# Nanobody swaps against a Bacteroidota KTSC domain-containing protein

Target, a KTSC domain-containing protein: MIKHLHIIFFLFLAACNSGGSNPENADRISCGHIPENFSSYHEAISVIEKSDFKYSDDVNTTRSSWIRGARFYSCSGNEGYFIIETDNGIYIHKNMPVHVWNAFKTADSFGRFYNAYIKNNYQLLLN

Starting nanobody (both chains numbered sequentially): QVQLQESGGGLVQAGGSLRLSCAASGNISSVKPMGWYRQAPGKEREFVAAIADDGFTHYADSVKGRFTISRDNAKNTVYLQMNSLKPEDTAVYYCASFTTPYWGQGTQVTVSS

Backbone model:
């Protein structure tokens, strides 16, 4: 059974916008409309985290000494964006295969796994 | 591109052992982390083991302690030593580039009870 993650709806009501629009916020981007290119990593992280992906997942990182969060977002279900929060910063990777994400979730050490398999791969190139 | 060729599958009794090999050729000067996956009849393909260029390994929980992945960089070959085999290990085993999925033909492993 494919996990269908019902992400808590952030009902940013269009109160900032005077329209009577449905709760689907104009700021939310669906699959098919997610930008292919970004001018900064900060922008990329912000846009991806605000987007409505068909598949999204996260892993509990409380057992890690320096990884503070890790999330995976995919439109296709085959590859997607990987965002990792560390003591040194937040990093985003693009086109990471779902099988790498699944292996990461079960790693004995998230940090060792990241350095060995992810860090130098799946680079998001800026424009 | 990297070309992958698996070998070493076969029929074995429960409790037995097999060693799978995966020879890599082509652009081997940029050898990437390698892995093994398997697919049993009627099931999705699942991760088994991976090994990085520096020898760091990662295993699925179901095979930890029984399977060992290794590599011989001089031969550009990755191995999967499978010990204490169980009928549940019956599957087609695929060698793959772990970081960028590129799959071989697979080799059949059948473990009889």
């Amino acid at each position: 059974m494919i996990k269908h993650l019902h992400i808590i709806f952030f009902l940013f009501l269009a109160a900032c916008n005077s329209g009577g629009s449905n709760p689907e916020n104009a700021d939310r981007i669906s699959c098919g409309h997610i930008p292919e290119n970004f001018s900064s990593y900060h922008e990329a992280i912000s846009v991806i985290e605000k987007s409505d992906f068909k598949y999204s997942d996260d892993v509990n990182t409380t057992r890690s000494s320096w990884i503070r969060g890790a999330r995976f977002y995919s439109c296709s279900g085959n590859e997607g964006y990987f965002i990792i929060e560390t003591d040194n910063g937040i990093y985003i990777h693009k086109n990471m295969p779902v099988h790498v994400w699944n292996a990461f979730k079960t790693a004995d050490s998230f940090g060792r796994f990241y350095n060995a398999y992810i860090k130098n791969n799946y680079q998001l190139l800026l424009n | 591109q990297v070309q992958l060729q698996e070998s070493g599958g076969g029929l074995v009794q429960a409790g037995g052992s097999l060693r799978l090999s995966c020879a890599a050729s082509g652009n081997i000067s940029s050898v990437k982390p390698m892995g093994w996956y398997r697919q049993a009849p009627g099931k999705e393909r699942e991760f088994v083991a991976a090994i990085a260029d520096d020898g760091f390994t990662h295993y699925a929980d179901s095979v930890k302690g029984r399977f060992t992945i290794s590599r011989d960089n001089a031969k550009n070959t990755v191995y999967l030593q499978m010990n204490s085999l169980k009928p549940e290990d019956t599957a087609v085993y695929y060698c793959a580039s772990f970081t960028t999925p590129y799959w071989g033909q697979g080799t059949q492993v059948t473990v009889s009870s």

All structures and effects here were computed from models of the interface, not measured.

## CDR2 and CDR3

The first variant changed isoleucine 51 to leucine and histidine 58 to serine in CDR2 of the starting nanobody, which had no reliable docked position. Predicted affinity increased greatly, making this the current lead. Both new residues grazed target Tyr117, and Ser58 also brushed Phe113. A smaller residue 58 may have let the loop settle, though neither swap was tested alone.

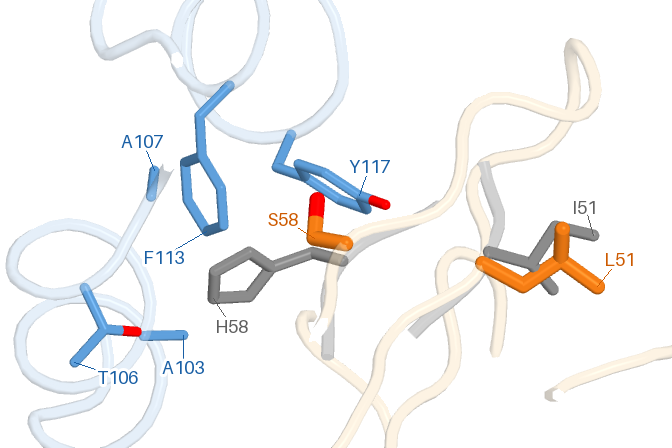
Isoleucine 51 to leucine and histidine 58 to serine with target Phe113 and Tyr117, showing old side chains in gray, new in orange and target residues in blue. Only one of the repeated predictions is pictured each time, with dashes for its possible hydrogen bonds; the text counts only contacts that most of the models share.

Serine 58 to tyrosine was paired with proline 101 to methionine in CDR3, where the proline had lightly touched target Asn78, Glu79, Pro97 and His99. The modelled interface deteriorated sharply. No convincing pose remained, perhaps because of bulk at 58, lost rigidity at 101, or both.

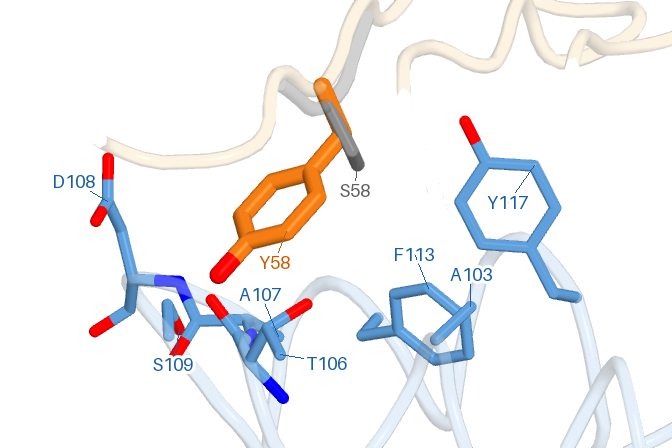
Serine 58 to tyrosine, laid onto the earlier pose, with target Phe113 and Tyr117.

Proline 101 to tyrosine was then tried alone and was expected to hurt. The tyrosine hydrogen-bonded to the backbone of target Asn78 and packed against Pro97 and His99. Binder Phe56 and Phe98 gained contacts too, but binder Tyr37 and Ser97 lost hydrogen bonds to target His99, and Phe98 stopped packing against it. The rearrangement apparently cost more than it gained.

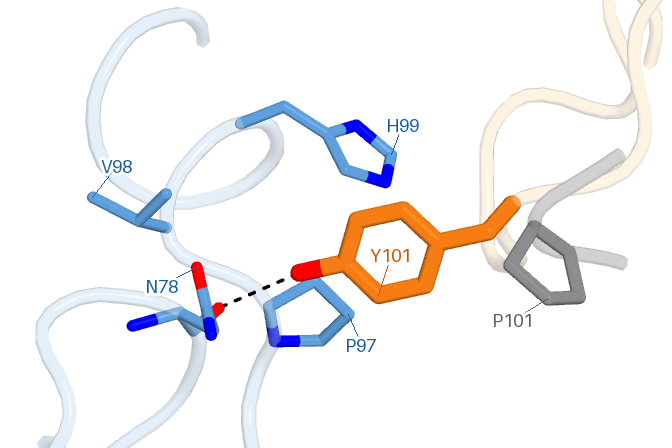
Proline 101 to tyrosine, with the old binder laid onto the new pose, beside target Asn78, Pro97 and His99.

Threonine 99 to serine trimmed a CDR3 residue that had just reached target Tyr122. The modelled interaction got much stronger, and this became the current lead. Ser99 only skimmed target Pro97, so its contacts did not explain the gain. Removing the branch may have eased the loop's conformation.

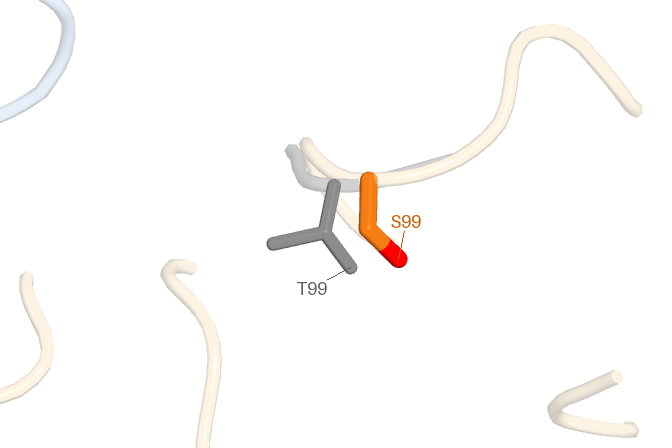
Threonine 99 to serine, with no target residue close enough to draw.

## Around target His99 and Tyr117

Threonine 57 to alanine came with threonine 100 to tyrosine. Thr57 had grazed target Tyr117, while Thr100 had made a backbone hydrogen bond to target His99. Predicted affinity decreased steeply. Ala57 kept the light contact and binder Ala52 gained a hydrogen bond to Tyr117, but Tyr100 found no stable partner. Binder Ser97, Phe98 and Pro101 also lost contacts, suggesting that CDR3 had been displaced.

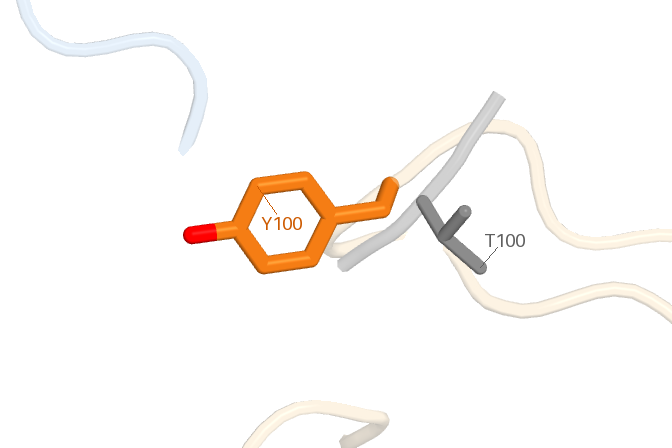
Threonine 100 to tyrosine, with the old binder laid onto the new pose and no target residue near enough to draw.

Phenylalanine 56 to tyrosine was combined with threonine 100 to serine. Phe56 had rested against target Arg112, Ala116 and Tyr117, with a backbone hydrogen bond to the tyrosine. The pair was predicted to be harmless but no improvement, so the lead stayed. Both positions kept their contacts, probably because the ring at 56 and the small polar character at 100 survived.

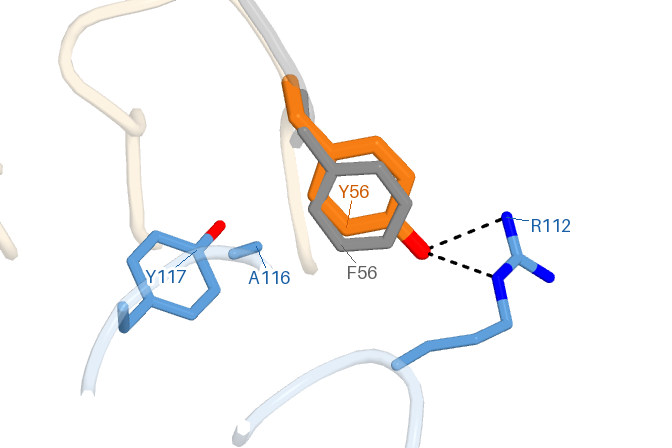
Phenylalanine 56 to tyrosine with target Arg112, Ala116 and Tyr117.

Phenylalanine 98 to isoleucine replaced a CDR3 ring that had packed against target His99, Val100 and Tyr117 while its backbone bonded to Tyr122. This was predicted to be very harmful. The model no longer placed the nanobody reliably, plausibly because a shorter aliphatic side chain could not span those residues.

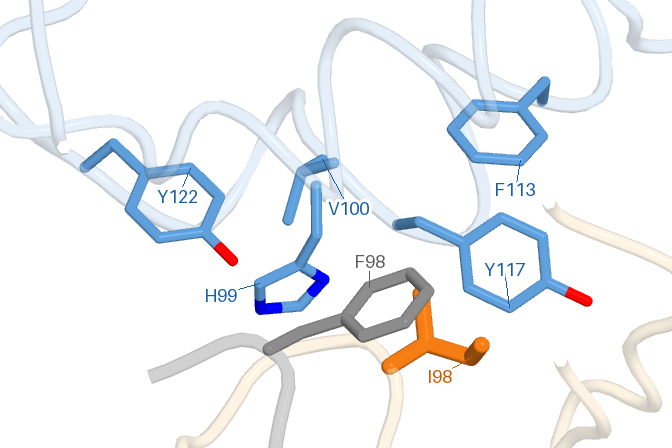
Phenylalanine 98 to isoleucine with target His99, Val100, Tyr117 and Tyr122.

Serine 58 to tryptophan accompanied threonine 100 to tyrosine. In the current lead, Ser58 had packed against and hydrogen-bonded to target Tyr117, and Thr100 had bonded to His99. The modelled interaction got far weaker, with no dependable pose. Either large ring could have disrupted the fit.

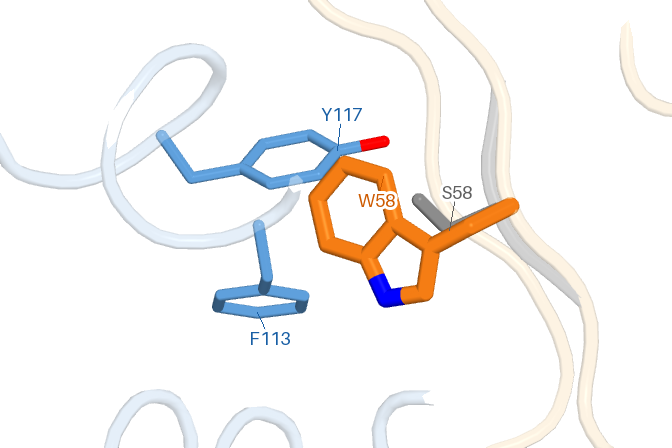
Serine 58 to tryptophan, laid onto the earlier pose, with target Phe113 and Tyr117.

Alanine 96 to serine and threonine 100 to valine altered two contacts with target His99, the alanine's packing and the threonine's backbone bond. Together they were expected to hurt badly. Ser96 hardly reached His99 and Val100 had no consistent contact. The changes in polarity may have unsettled the loop, but their effects could not be separated.

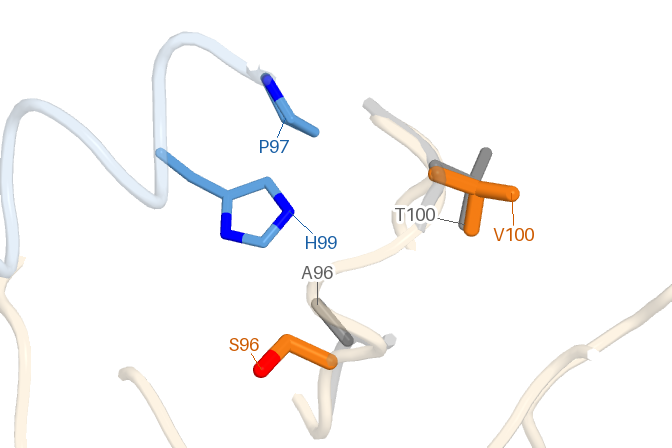
Alanine 96 to serine and threonine 100 to valine with target Pro97 and His99.

## CDR2 beside target Tyr117

Aspartate 53 to proline was made with threonine 57 to valine. Asp53 had lacked a stable target contact, and Thr57 had only brushed Tyr117. The modelled interface improved, and this variant became the current lead. Neither position gained a contact, and binder Ala52 stopped packing against target Ala116, so contacts did not account for the result. Proline may have stiffened the loop, though neither swap was isolated.

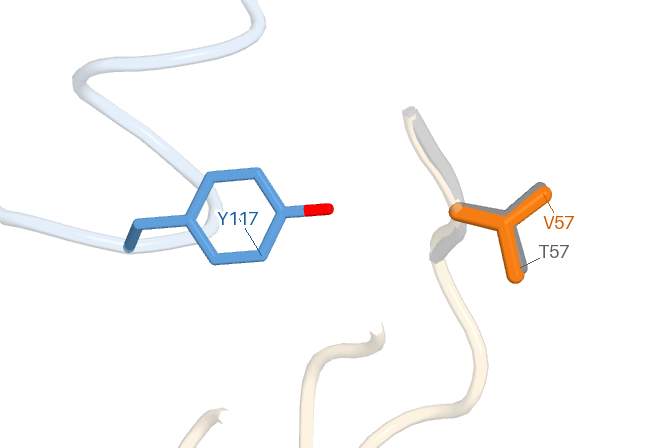
Threonine 57 to valine with target Tyr117.

Valine 57 to phenylalanine enlarged that residue at the edge of target Tyr117. Predicted affinity decreased. The ring still only grazed Tyr117, while binder Pro101 gained packing against target Pro97. The contacts gave no clear reason for the decline.

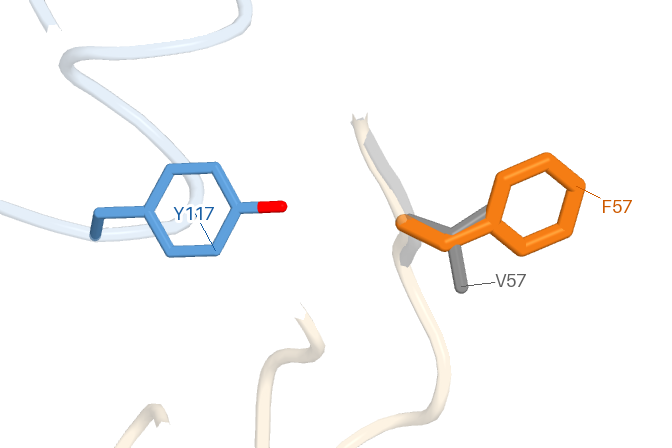
Valine 57 to phenylalanine with target Tyr117.

Alanine 50 to aspartate changed a residue that had packed against target Tyr117 and formed a backbone hydrogen bond with it. The modelled interface deteriorated severely, leaving no trustworthy pose. A charged group was probably costly to bury against the aromatic ring.

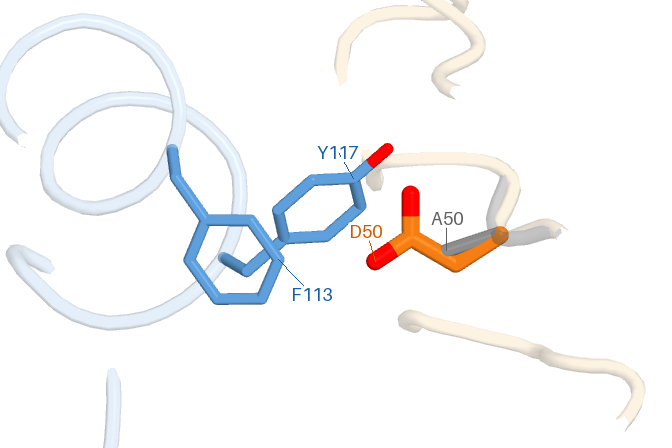
Alanine 50 to aspartate, laid onto the earlier pose, with target Phe113 and Tyr117.

## Packing across the CDR loops

Phenylalanine 98 to methionine, at the ring touching target His99, Val100 and Tyr117, was paired with threonine 100 to valine, at the backbone bond to His99. The modelled interaction got much weaker. Both positions kept their backbone bonds, but Met98 packed only against target Val100, and binder Pro101 shifted from target Asn78 to Pro97. Losing the ring was a likely cause, though the valine may have contributed.

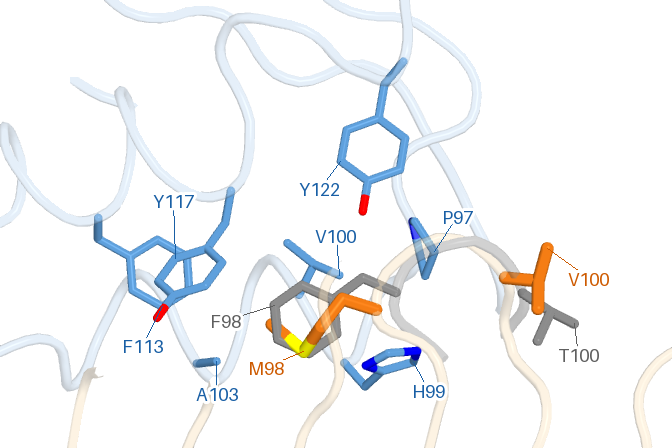
Phenylalanine 98 to methionine and threonine 100 to valine with target His99, Val100 and Tyr117.

Serine 58 to isoleucine replaced a residue that now held target Tyr117 through packing and both backbone and side-chain hydrogen bonds. It was predicted to be highly harmful. Ile58 packed against target Phe113 and Tyr117 but lost that hydrogen bonding, although binder Ala52 gained a bond to Tyr117. Hydrophobic bulk apparently could not substitute for a small hydroxyl side chain.

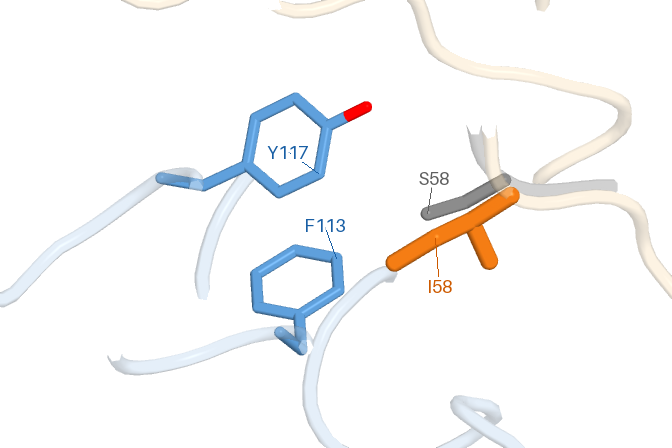
Serine 58 to isoleucine with target Phe113 and Tyr117.

Proline 33 to methionine in CDR1 came with serine 99 to threonine. Pro33 had packed against target Tyr117, and Ser99 had skimmed Pro97. Predicted affinity fell sharply, and the pose became uncertain. Threonine had already fared worse at 99, so the methionine's share was unknown.

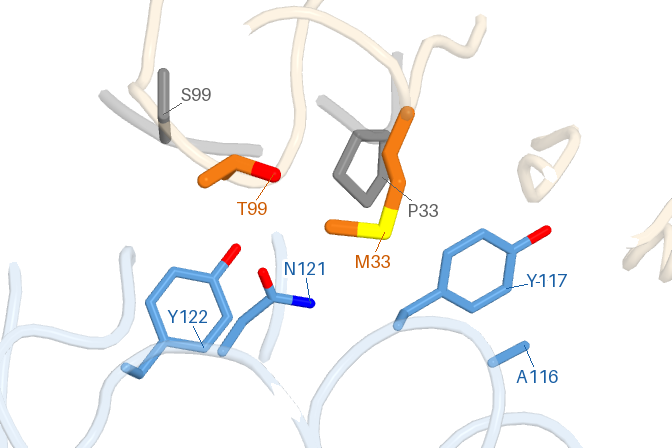
Proline 33 to methionine and serine 99 to threonine with target Ala116, Tyr117, Asn121 and Tyr122.

Proline 101 to leucine changed a residue that had packed against target Asn78. It was expected to hurt. Leu101 lay against target Pro97 instead, and binder Phe98 lost its packing against His99, as it had with Tyr101. Proline probably helped hold CDR3 in shape.

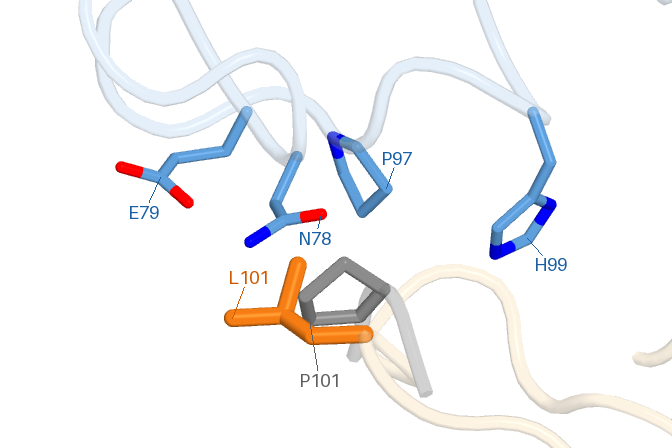
Proline 101 to leucine with target Asn78, Pro97 and His99.

## The whole interface

The best design carried Leu51, Pro53, Val57, Ser58 and Ser99. Its interface was confidently modelled, and its predicted affinity was far above that of the start.

Final sequence: QVQLQESGGGLVQAGGSLRLSCAASGNISSVKPMGWYRQAPGKEREFVAALAPDGFVSYADSVKGRFTISRDNAKNTVYLQMNSLKPEDTAVYYCASFSTPYWGQGTQVTVSS

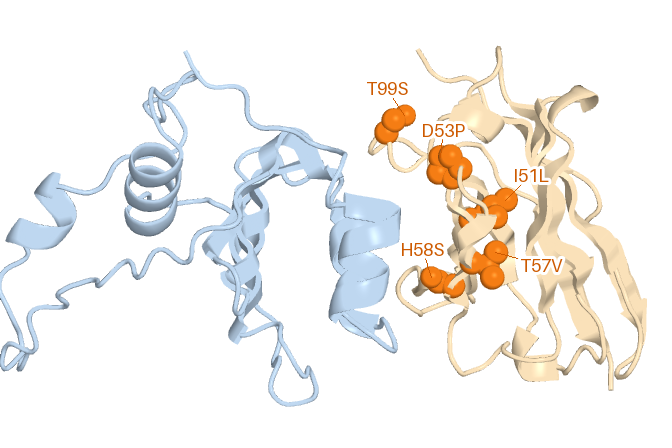
The final complex, with the target pale blue, the binder pale orange and side chains differing from the start as orange spheres.

The predictions favored a binder that enclosed target Tyr117 and His99. Binder Pro33, Ala50, Ala52, Phe56 and Ser58 surrounded Tyr117, with a small uncharged residue preferred at 50, serine at 58 and either phenylalanine or tyrosine accepted at 56. Binder Tyr37, Ser97, Thr100 and Trp103 held His99, and the ring of Phe98 bridged the two sites. At the edge, binder Lys64 formed a salt bridge with target Asp108, while binder Asp61 placed a like charge nearby; neither was varied.

In CDR3, the models favored serine at 99, proline at 101 and threonine or serine at 100, although 100 was never changed alone. They argued against charge at 50, bulk at 58, phenylalanine at 57, aliphatic residues at 98, and new contacts that came at the expense of those with target His99.